Engineer: The target is a Flavobacterium protein containing an aspartate/homoserine dehydrogenase NAD-binding domain.

Its sequence, possibly a single domain, is: MSIKKINIILFGIESVGSALINQVLKSQENLLQENNLDLRLPIITNSTVAFFEKPTVKNSWEANFMQFAIPFKVEDIIHFVQENKLENLIAVDTTETQEIIQEYFELLQNDFDIISVNPAMETLSADFNVAINAVQKKESKEFKYIKASQKHQPQEILSAIIQLAENPILKIAV

The starting minibinder is: MRRRRPLTPAERRAYRELMREFFAFLARRTKSRRARRAFLRRLRRFRATDAGRNLGGAAEFLEDFVRERLDR

This is the structural model for those sequences.
Amino acid sequence: MSIKKINIILFGIESVGSALINQVLKSQENLLQENNLDLRLPIITNSTVAFFEKPTVKNSWEANFMQFAIPFKVEDIIHFVQENKLENLIAVDTTETQEIIQEYFELLQNDFDIISVNPAMETLSADFNVAINAVQKKESKEFKYIKASQKHQPQEILSAIIQLAENPILKIAV
Amino acid sequence: MRRRRPLTPAERRAYRELMREFFAFLARRTKSRRARRAFLRRLRRFRATDAGRNLGGAAEFLEDFVRERLDR
């Protein structure tokens, strides 16, 4: 029985993001037992600060963020996941500005899959969509956009995470 | 873990500036043909560096995409 550790890097902890965290935490035991998936949230962010997981901190995610979040840039996130040899990286963007969207290409180029519910995606050109699809193909990674106006968004995001975890594109490409 | 070595801070800064400008073209914040040509010149210079060679296909993709689809 092989357990697959999935590392979720969450951008945004407002309504959608905080609901997703709680849904992941609620589902962790069931997903481990039923799907052999160990879902982790090593990094959660708002627009200016990020909490990077520490082994010795045993508080709620809200308390940890309030006490220990520090200023960040995306390169800090990439460095952290590389230094700690984290695998099966999924970036989830629940922010609402183009700031994190500017980082999507670099994330894909550094072994992240991406799930975006960022409505600023609706303002981007057709050329952006062609470019992101080409990059994900070239890097053998997945990019998914989930439109914000559709139904039970946190639950839909979690379902997308499970789909990516169980059907990795890299096995097919090699 | 990756086919690419980690970039140095200076290399990462240079690449991130190129990526931000690339995004500005895709987001239609920059439509100038002159700006696109200047970007291509900077990108080609970057690709000739050790950092650009290390990035390989990732940096090549940016040049090909801009030249073929954005630089009309």
């Amino acid at each position: 029985m092989s357990i697959k550790k999935i590392n979720i890097i969450l951008f945004g902890i407002e309504s959608v993001g905080s609901a997703l965290i709680n849904q992941v935490l609620k589902s962790q035991e069931n997903l481990l037992q039923e799907n052999n998936l160990d879902l982790r949230l090593p990094i959660i962010t708002n627009s200016t600060v990020a909490f990077f997981e520490k082994p010795t901190v045993k508080n709620s995610w809200e308390a940890n963020f309030m006490q220990f979040a520090i200023p960040f840039k995306v390169e800090d996130i990439i460095h952290f996941v590389q230094e700690n040899k984290l695998e099966n990286l999924i970036a989830v963007d629940t922010t609402e500005t183009q700031e994190i969207i500017q980082e999507y290409f670099e994330l894909l180029q550094n072994d992240f899959d991406i799930i975006s519910v960022n409505p600023a995606m609706e303002t981007l050109s057709a050329d952006f969509n062609v470019a992101i699809n080409a990059v994900q193909k070239k890097e053998s990674k997945e990019f998914k956009y989930i439109k914000a106006s559709q139904k039970h968004q946190p639950q839909e995001i979690l379902s997308a995470i499970i789909q990516l975890a169980e059907n990795p594109i890299l096995k097919i490409a090699v | 873990m990756r086919r690419r070595r980690p970039l140095t801070p200076a290399e990462r800064r240079a690449y991130r500036e190129l990526m931000r400008e690339f995004f500005a073209f895709l987001a239609r914040r920059t439509k100038s043909r002159r700006a696109r040509r200047a970007f291509l010149r900077r990108l080609r210079r970057f690709r000739a560096t050790d950092a650009g060679r290390n990035l390989g296909g990732a940096a090549e993709f940016l040049e090909d995409f801009v030249r073929e689809r954005l630089d009309r």

Where does it sit?

Analyst: On a mostly helical surface, where the target's acidic Glu75, Glu103, Glu106 and Asp127 flank nonpolar Phe105, Phe128 and Ala131. The binder has 72 residues, and every target residue we discuss is numbered 73 or above. All structures and binding outcomes here are computed, with nothing measured.

Engineer: Each step modifies the best design so far, the parent. After Arg16Asn + Arg69Trp, does the binder attach better?

Analyst: No, it is predicted to attach far less well. In the parent, Arg16 forms salt bridges with target Glu75, Glu103 and Glu106, and Arg69 with Asp127. The variant cannot be placed reliably, but losing positive charge opposite these acids is a plausible cause.

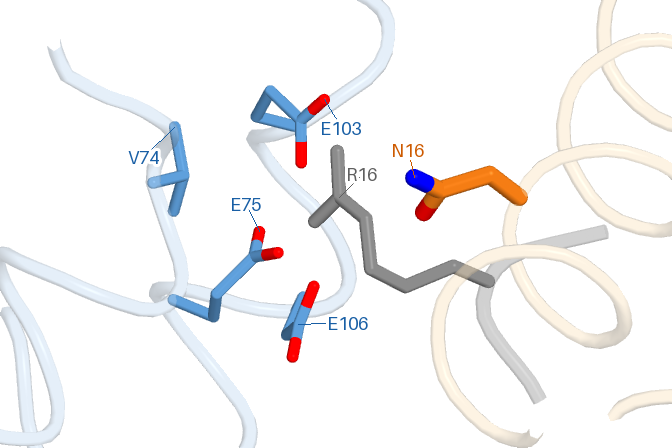
Arg16Asn is shown with the old side chain gray, the new one orange, and target Val74, Glu75, Glu103 and Glu106 blue. Each close-up shows one of several predicted models, with close polar atoms joined by dashes; a bond that most other predictions lack is treated as absent in the text.

Engineer: Is it true that Arg12Met + Arg69Asn binds more poorly than the parent?

Analyst: Yes, predicted binding is weaker. Arg12 lies against target Glu75 in the parent, and neutral asparagine cannot reproduce Arg69's salt bridge. Charge may again matter, though the new contacts are uncertain.

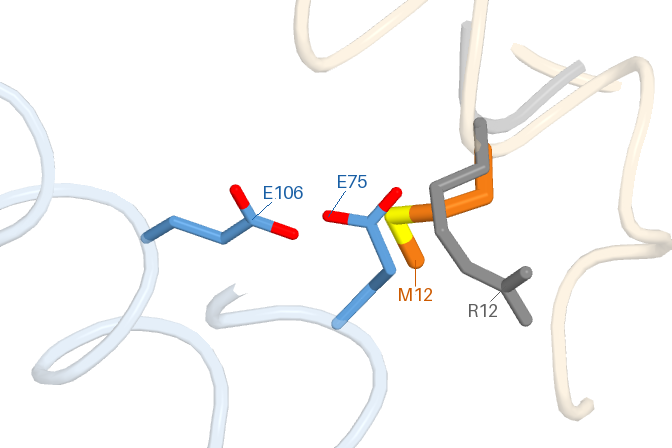
Arg12Met is overlaid on the parent's pose beside target Glu75 and Glu106.

Engineer: Is binding lower or higher after Arg4Lys + Arg16Lys?

Analyst: Lower, in the prediction, with no dependable placement. The parent's Arg4 pairs with target Glu139 and hydrogen-bonds to the Gln109 backbone. Both swaps preserve charge, so arginine's reach or hydrogen-bonding geometry may matter at either position.

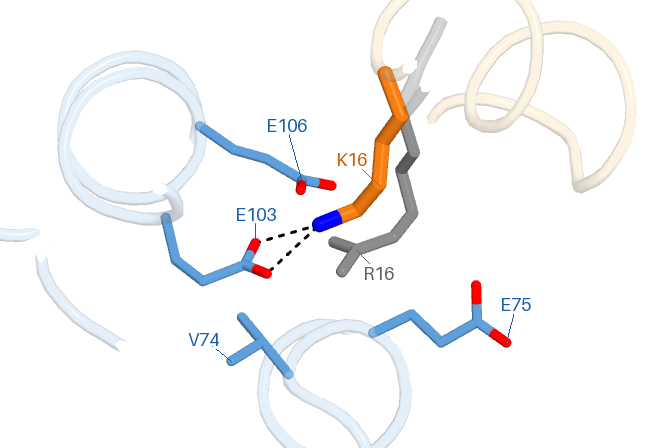
Arg16Lys appears with target Val74, Glu75, Glu103 and Glu106.

Engineer: Does Arg20His + Ala27Gln attach better than the parent?

Analyst: Yes, it is predicted to attach far better, and it becomes the parent. Arg20 has no stable partner, whereas His20 rests against target Gln102 and Glu103, hydrogen-bonding to the latter. Ala27 only grazes Gln98, whereas Gln27 reaches Leu124 and hydrogen-bonds to Ser125, including its backbone. Both polar side chains seem to fit, and their contributions cannot be separated.

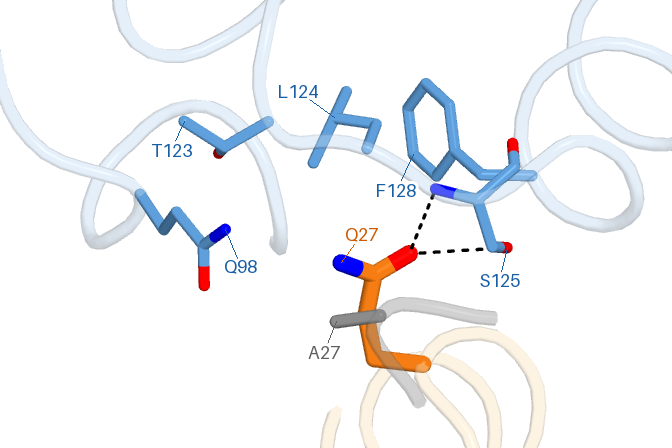
Ala27Gln appears with target Gln98, Leu124, Ser125 and Phe128.

Engineer: Does Arg4Leu + Arg12Met bind more poorly than this parent?

Analyst: Yes, far more poorly, as modelled. Leu4 loses Arg4's hold on target Gln109 and Glu139. Met12 still touches Glu75 but gives up Arg12's current contacts with Ile78, Glu106 and Asn110. Nonpolar side chains cannot replace the salt bridges, which probably contributes.

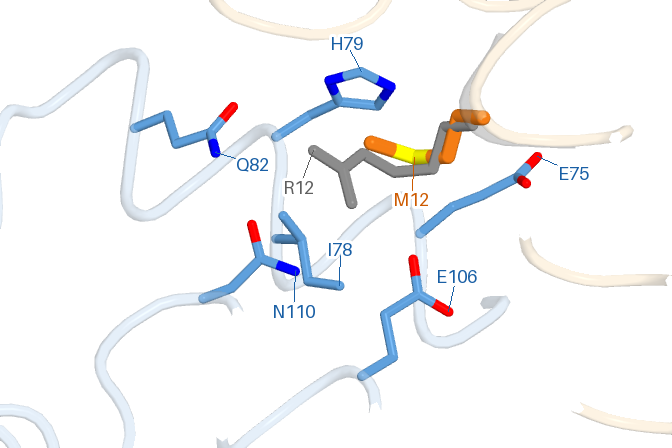
Arg12Met appears with target Glu75, Ile78, Glu106 and Asn110.

Engineer: Is binding lower or higher with Pro6Leu + Arg72Lys?

Analyst: Predicted binding is lower. Leu6 meets target Gln82 just as proline does, and Lys72 loses only a marginal contact with Asp127. The contacts do not really explain the drop.

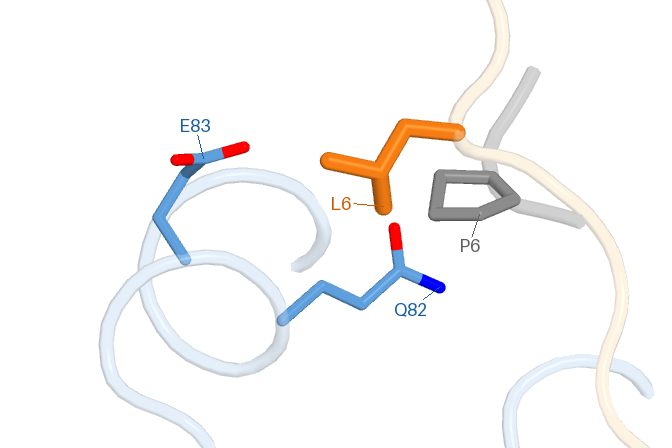
Pro6Leu appears with target Gln82 and Glu83.

Engineer: Does Arg16Glu + Met19Phe improve attachment?

Analyst: No, predicted attachment is far worse, and the pose is unresolved. Glu16 puts a negative charge where arginine pairs with target Glu75, so repulsion is likely. Phe19 may also be too rigid for methionine's place against Phe105.

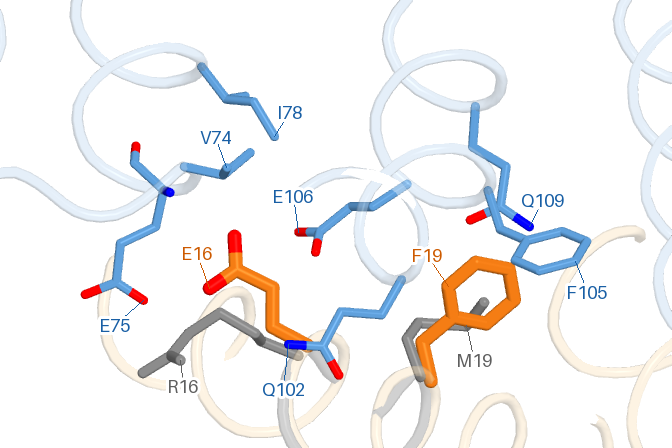
Arg16Glu + Met19Phe is overlaid on the parent's pose near target Glu75, Phe105 and Glu106.

Engineer: Does Pro9Leu + Arg13Tyr bind more poorly than the parent?

Analyst: No, it is predicted to bind more strongly, so both swaps carry forward. Leu9 reaches target His79, where proline has no lasting contact. Arg13 only brushes Glu75, while Tyr13 lies against Lys73 and Glu75 and hydrogen-bonds to Asp76. The pair seems to extend the contact surface of the binder's first helix.

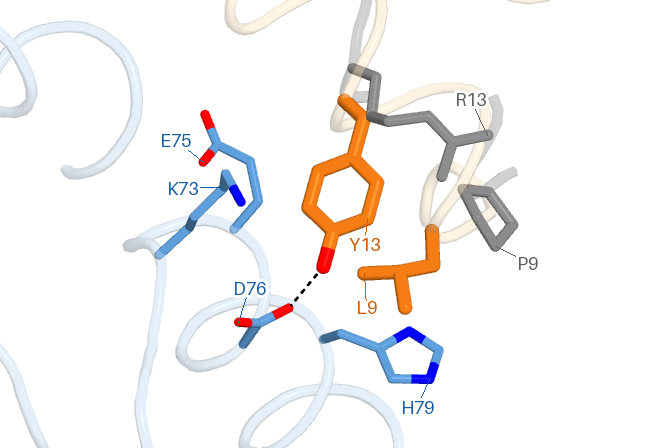
Pro9Leu + Arg13Tyr appears with target Lys73, Glu75, Asp76 and His79.

Engineer: Is binding lower or higher after Arg12Met + Gly56Pro?

Analyst: Much lower, by prediction. Met12 keeps the packing against target Glu75 and Ile78 but loses arginine's hydrogen bonds to Gln82 and Asn110. Neither residue at 56 engages the target, though proline could strain that loop, and nearby Ala58 loses contact with Gln109.

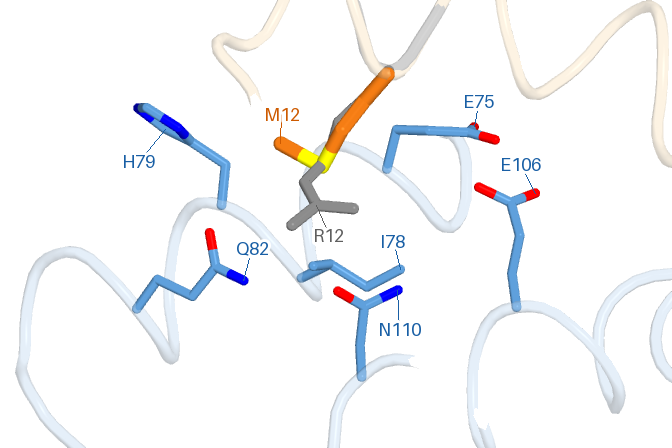
Arg12Met appears with target Glu75, Ile78, Gln82 and Asn110.

Engineer: Does the binder attach better with Ala59Met + Leu70Phe?

Analyst: No, it is expected to attach less well. Neither position holds the target in the parent or the variant. Elsewhere, Arg16 loses its salt bridge to target Glu103, so the effect may be indirect.

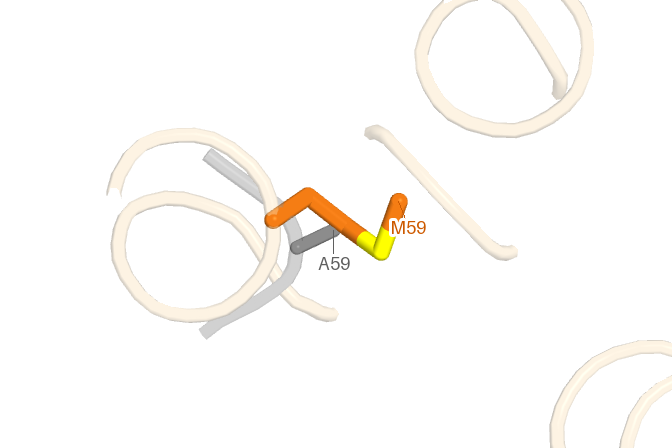
Ala59Met is shown with no target residue near enough to draw.

Engineer: Is Gly57Asp + Ala58Thr a poorer binder than the parent?

Analyst: No, predicted binding is comparable, and the parent stays. Asp57 meets target Lys138 more fully than glycine does, and Thr58 keeps the Gln109 contact while adding a hydrogen bond to Glu139. Binder Phe61 comes away from Ala131, perhaps offsetting those gains.

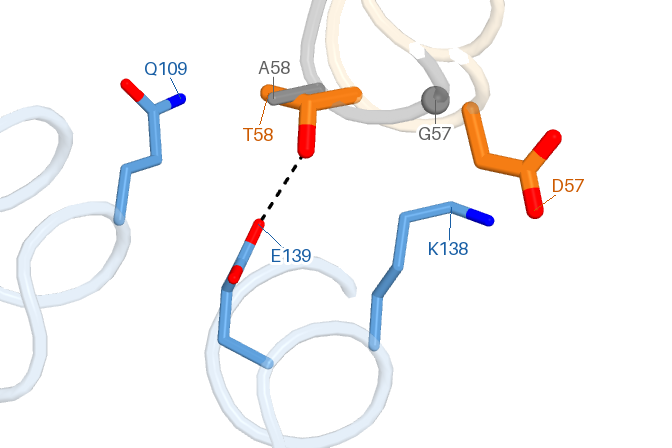
Gly57Asp + Ala58Thr appears with target Gln109, Lys138 and Glu139.

Engineer: Does Leu9Asn + His20Lys lower or raise binding?

Analyst: It lowers predicted binding greatly. Asn9 loses target His79, and Lys20 loses Gln102 and Glu103. Like the original arginine, lysine finds no steady partner, suggesting that positive charge alone is not enough at 20.

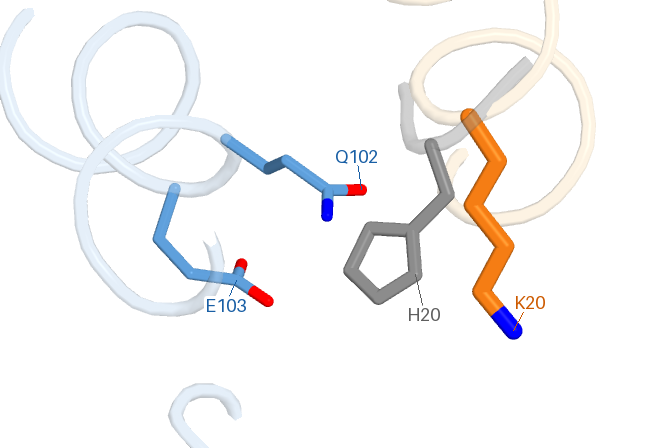
His20Lys appears with target Gln102 and Glu103.

Engineer: Is attachment better after His20Tyr + Leu70Phe?

Analyst: No, modelled attachment is far worse. Yet Tyr20 keeps histidine's contacts, and Phe70 gains one with target Asp127. The local contacts leave this unexplained, although Arg16's bridge to Glu103 and some packing by binder Phe61 and Phe65 disappear.

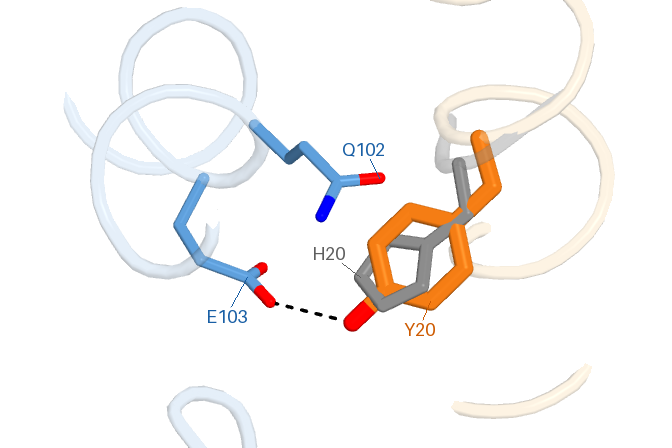
His20Tyr appears with target Gln102 and Glu103.

Engineer: Is it true that Arg4Lys + Leu26Lys binds more poorly?

Analyst: Yes, far more poorly in the prediction, which settles on no trustworthy pose. Leu26 nestles among target Phe105, Asp127, Phe128 and Ala131, and burying a charge in that largely nonpolar patch is probably costly. Lys4 may share the blame.

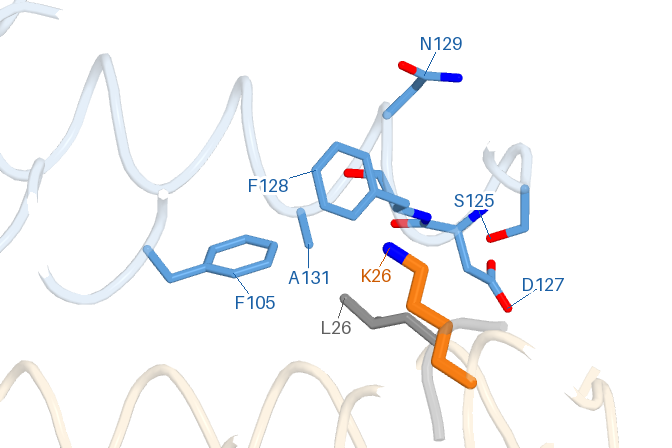
Leu26Lys is overlaid on the parent's pose near target Phe105, Asp127, Phe128 and Ala131.

Engineer: Is binding lower or higher after Leu9Thr + Gln27Leu?

Analyst: Computed binding is far lower. The new contacts are unclear, but leucine's side chain cannot make Gln27's hydrogen bonds to target Ser125, and the shorter Thr9 may miss His79.

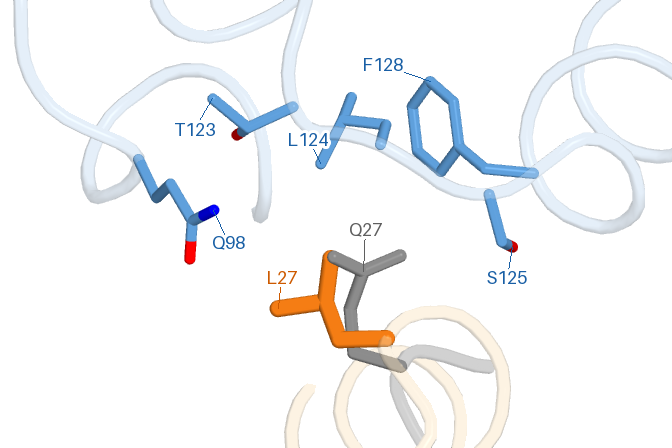
Gln27Leu appears with target Gln98, Leu124, Ser125 and Phe128.

Engineer: Does Phe22Met + Phe65Trp attach better?

Analyst: No, it is predicted to attach much less well. Met22 loses phenylalanine's packing against target Phe105 and Ala131. Trp65 keeps Asp127 but leaves Val130 and Ala131. Both replacements are hydrophobic, so shape seems to matter here.

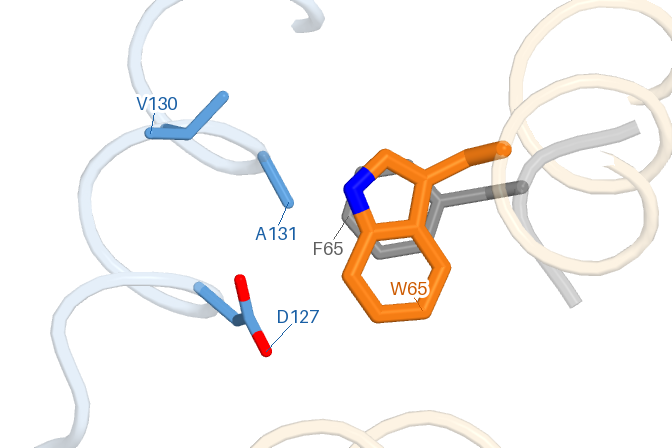
Phe65Trp appears with target Asp127, Val130 and Ala131.

Engineer: Does Tyr13His + Arg69Leu bind more weakly than the parent?

Analyst: Yes, predicted binding is weaker. His13 merely skims target Glu75, apparently too short for tyrosine's hydrogen bond to Asp76. Leu69 touches Asp127 but cannot form arginine's salt bridge.

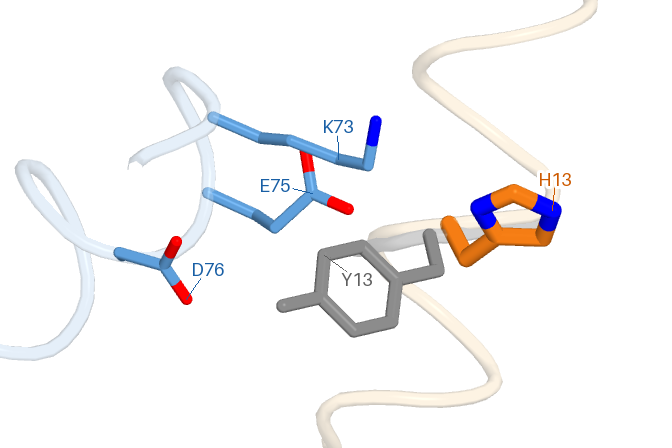
Tyr13His appears with target Lys73, Glu75 and Asp76.

Engineer: Is binding lower or higher with Gln27Phe + Arg28Leu?

Analyst: Far lower, as modelled. Phe27 trades glutamine's contacts with target Leu124 and Ser125 for a glancing touch on Phe128, and Leu28 loses Arg28's salt bridge to Asp127. This edge appears to prefer polar partners.

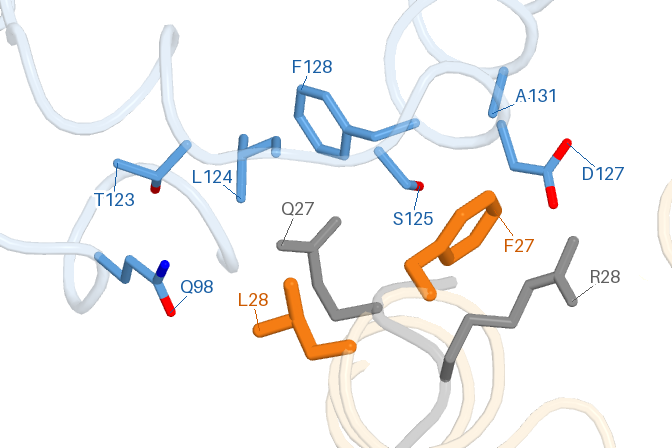
Gln27Phe + Arg28Leu appears with target Leu124, Ser125, Asp127 and Phe128.

Engineer: Which design is best overall?

Analyst: The one carrying Pro9Leu + Arg13Tyr + Arg20His + Ala27Gln. It is predicted to bind far better than the start, with a confidently modelled interface.

Its sequence is: MRRRRPLTLAERYAYRELMHEFFAFLQRRTKSRRARRAFLRRLRRFRATDAGRNLGGAAEFLEDFVRERLDR

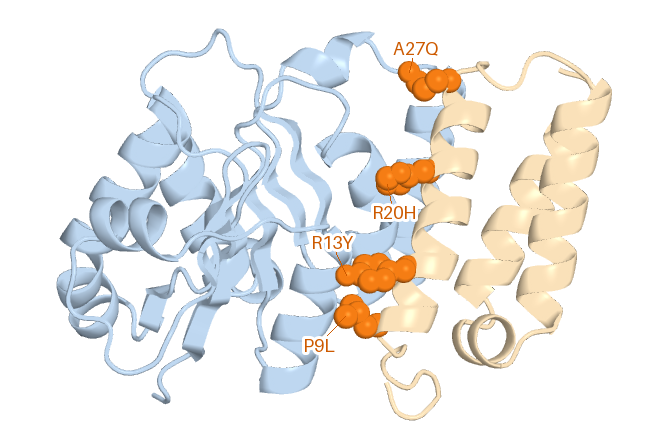
The whole complex shows the target in pale blue and the binder in pale orange, with side chains that differ from the start as orange spheres.

Engineer: What does this target want from a binder?

Analyst: The swaps all come in pairs, so individual roles are inferred. The predictions favor a well-fitted hydrophobic center: binder Met19, Phe22, Phe23 and Leu26 over the target's Phe105 and Phe128 patch, with Phe61 and Phe65 around Ala131. Around that center they favor arginines at 4, 12, 16, 28 and 69, facing target acids and hydrogen-bond partners. They also favor leucine at 9 against His79, and hydrogen-bonding side chains of suitable reach: Tyr13 for Asp76, His20 for Glu103 and Gln27 for Ser125.

They argue against replacing those arginines, even with lysine at 4 and 16, and against a charge at 26 or a nonpolar side chain at 27. Reshaping the phenylalanines at 22 and 65 together also fares badly, and an added contact alone does not ensure stronger predicted binding.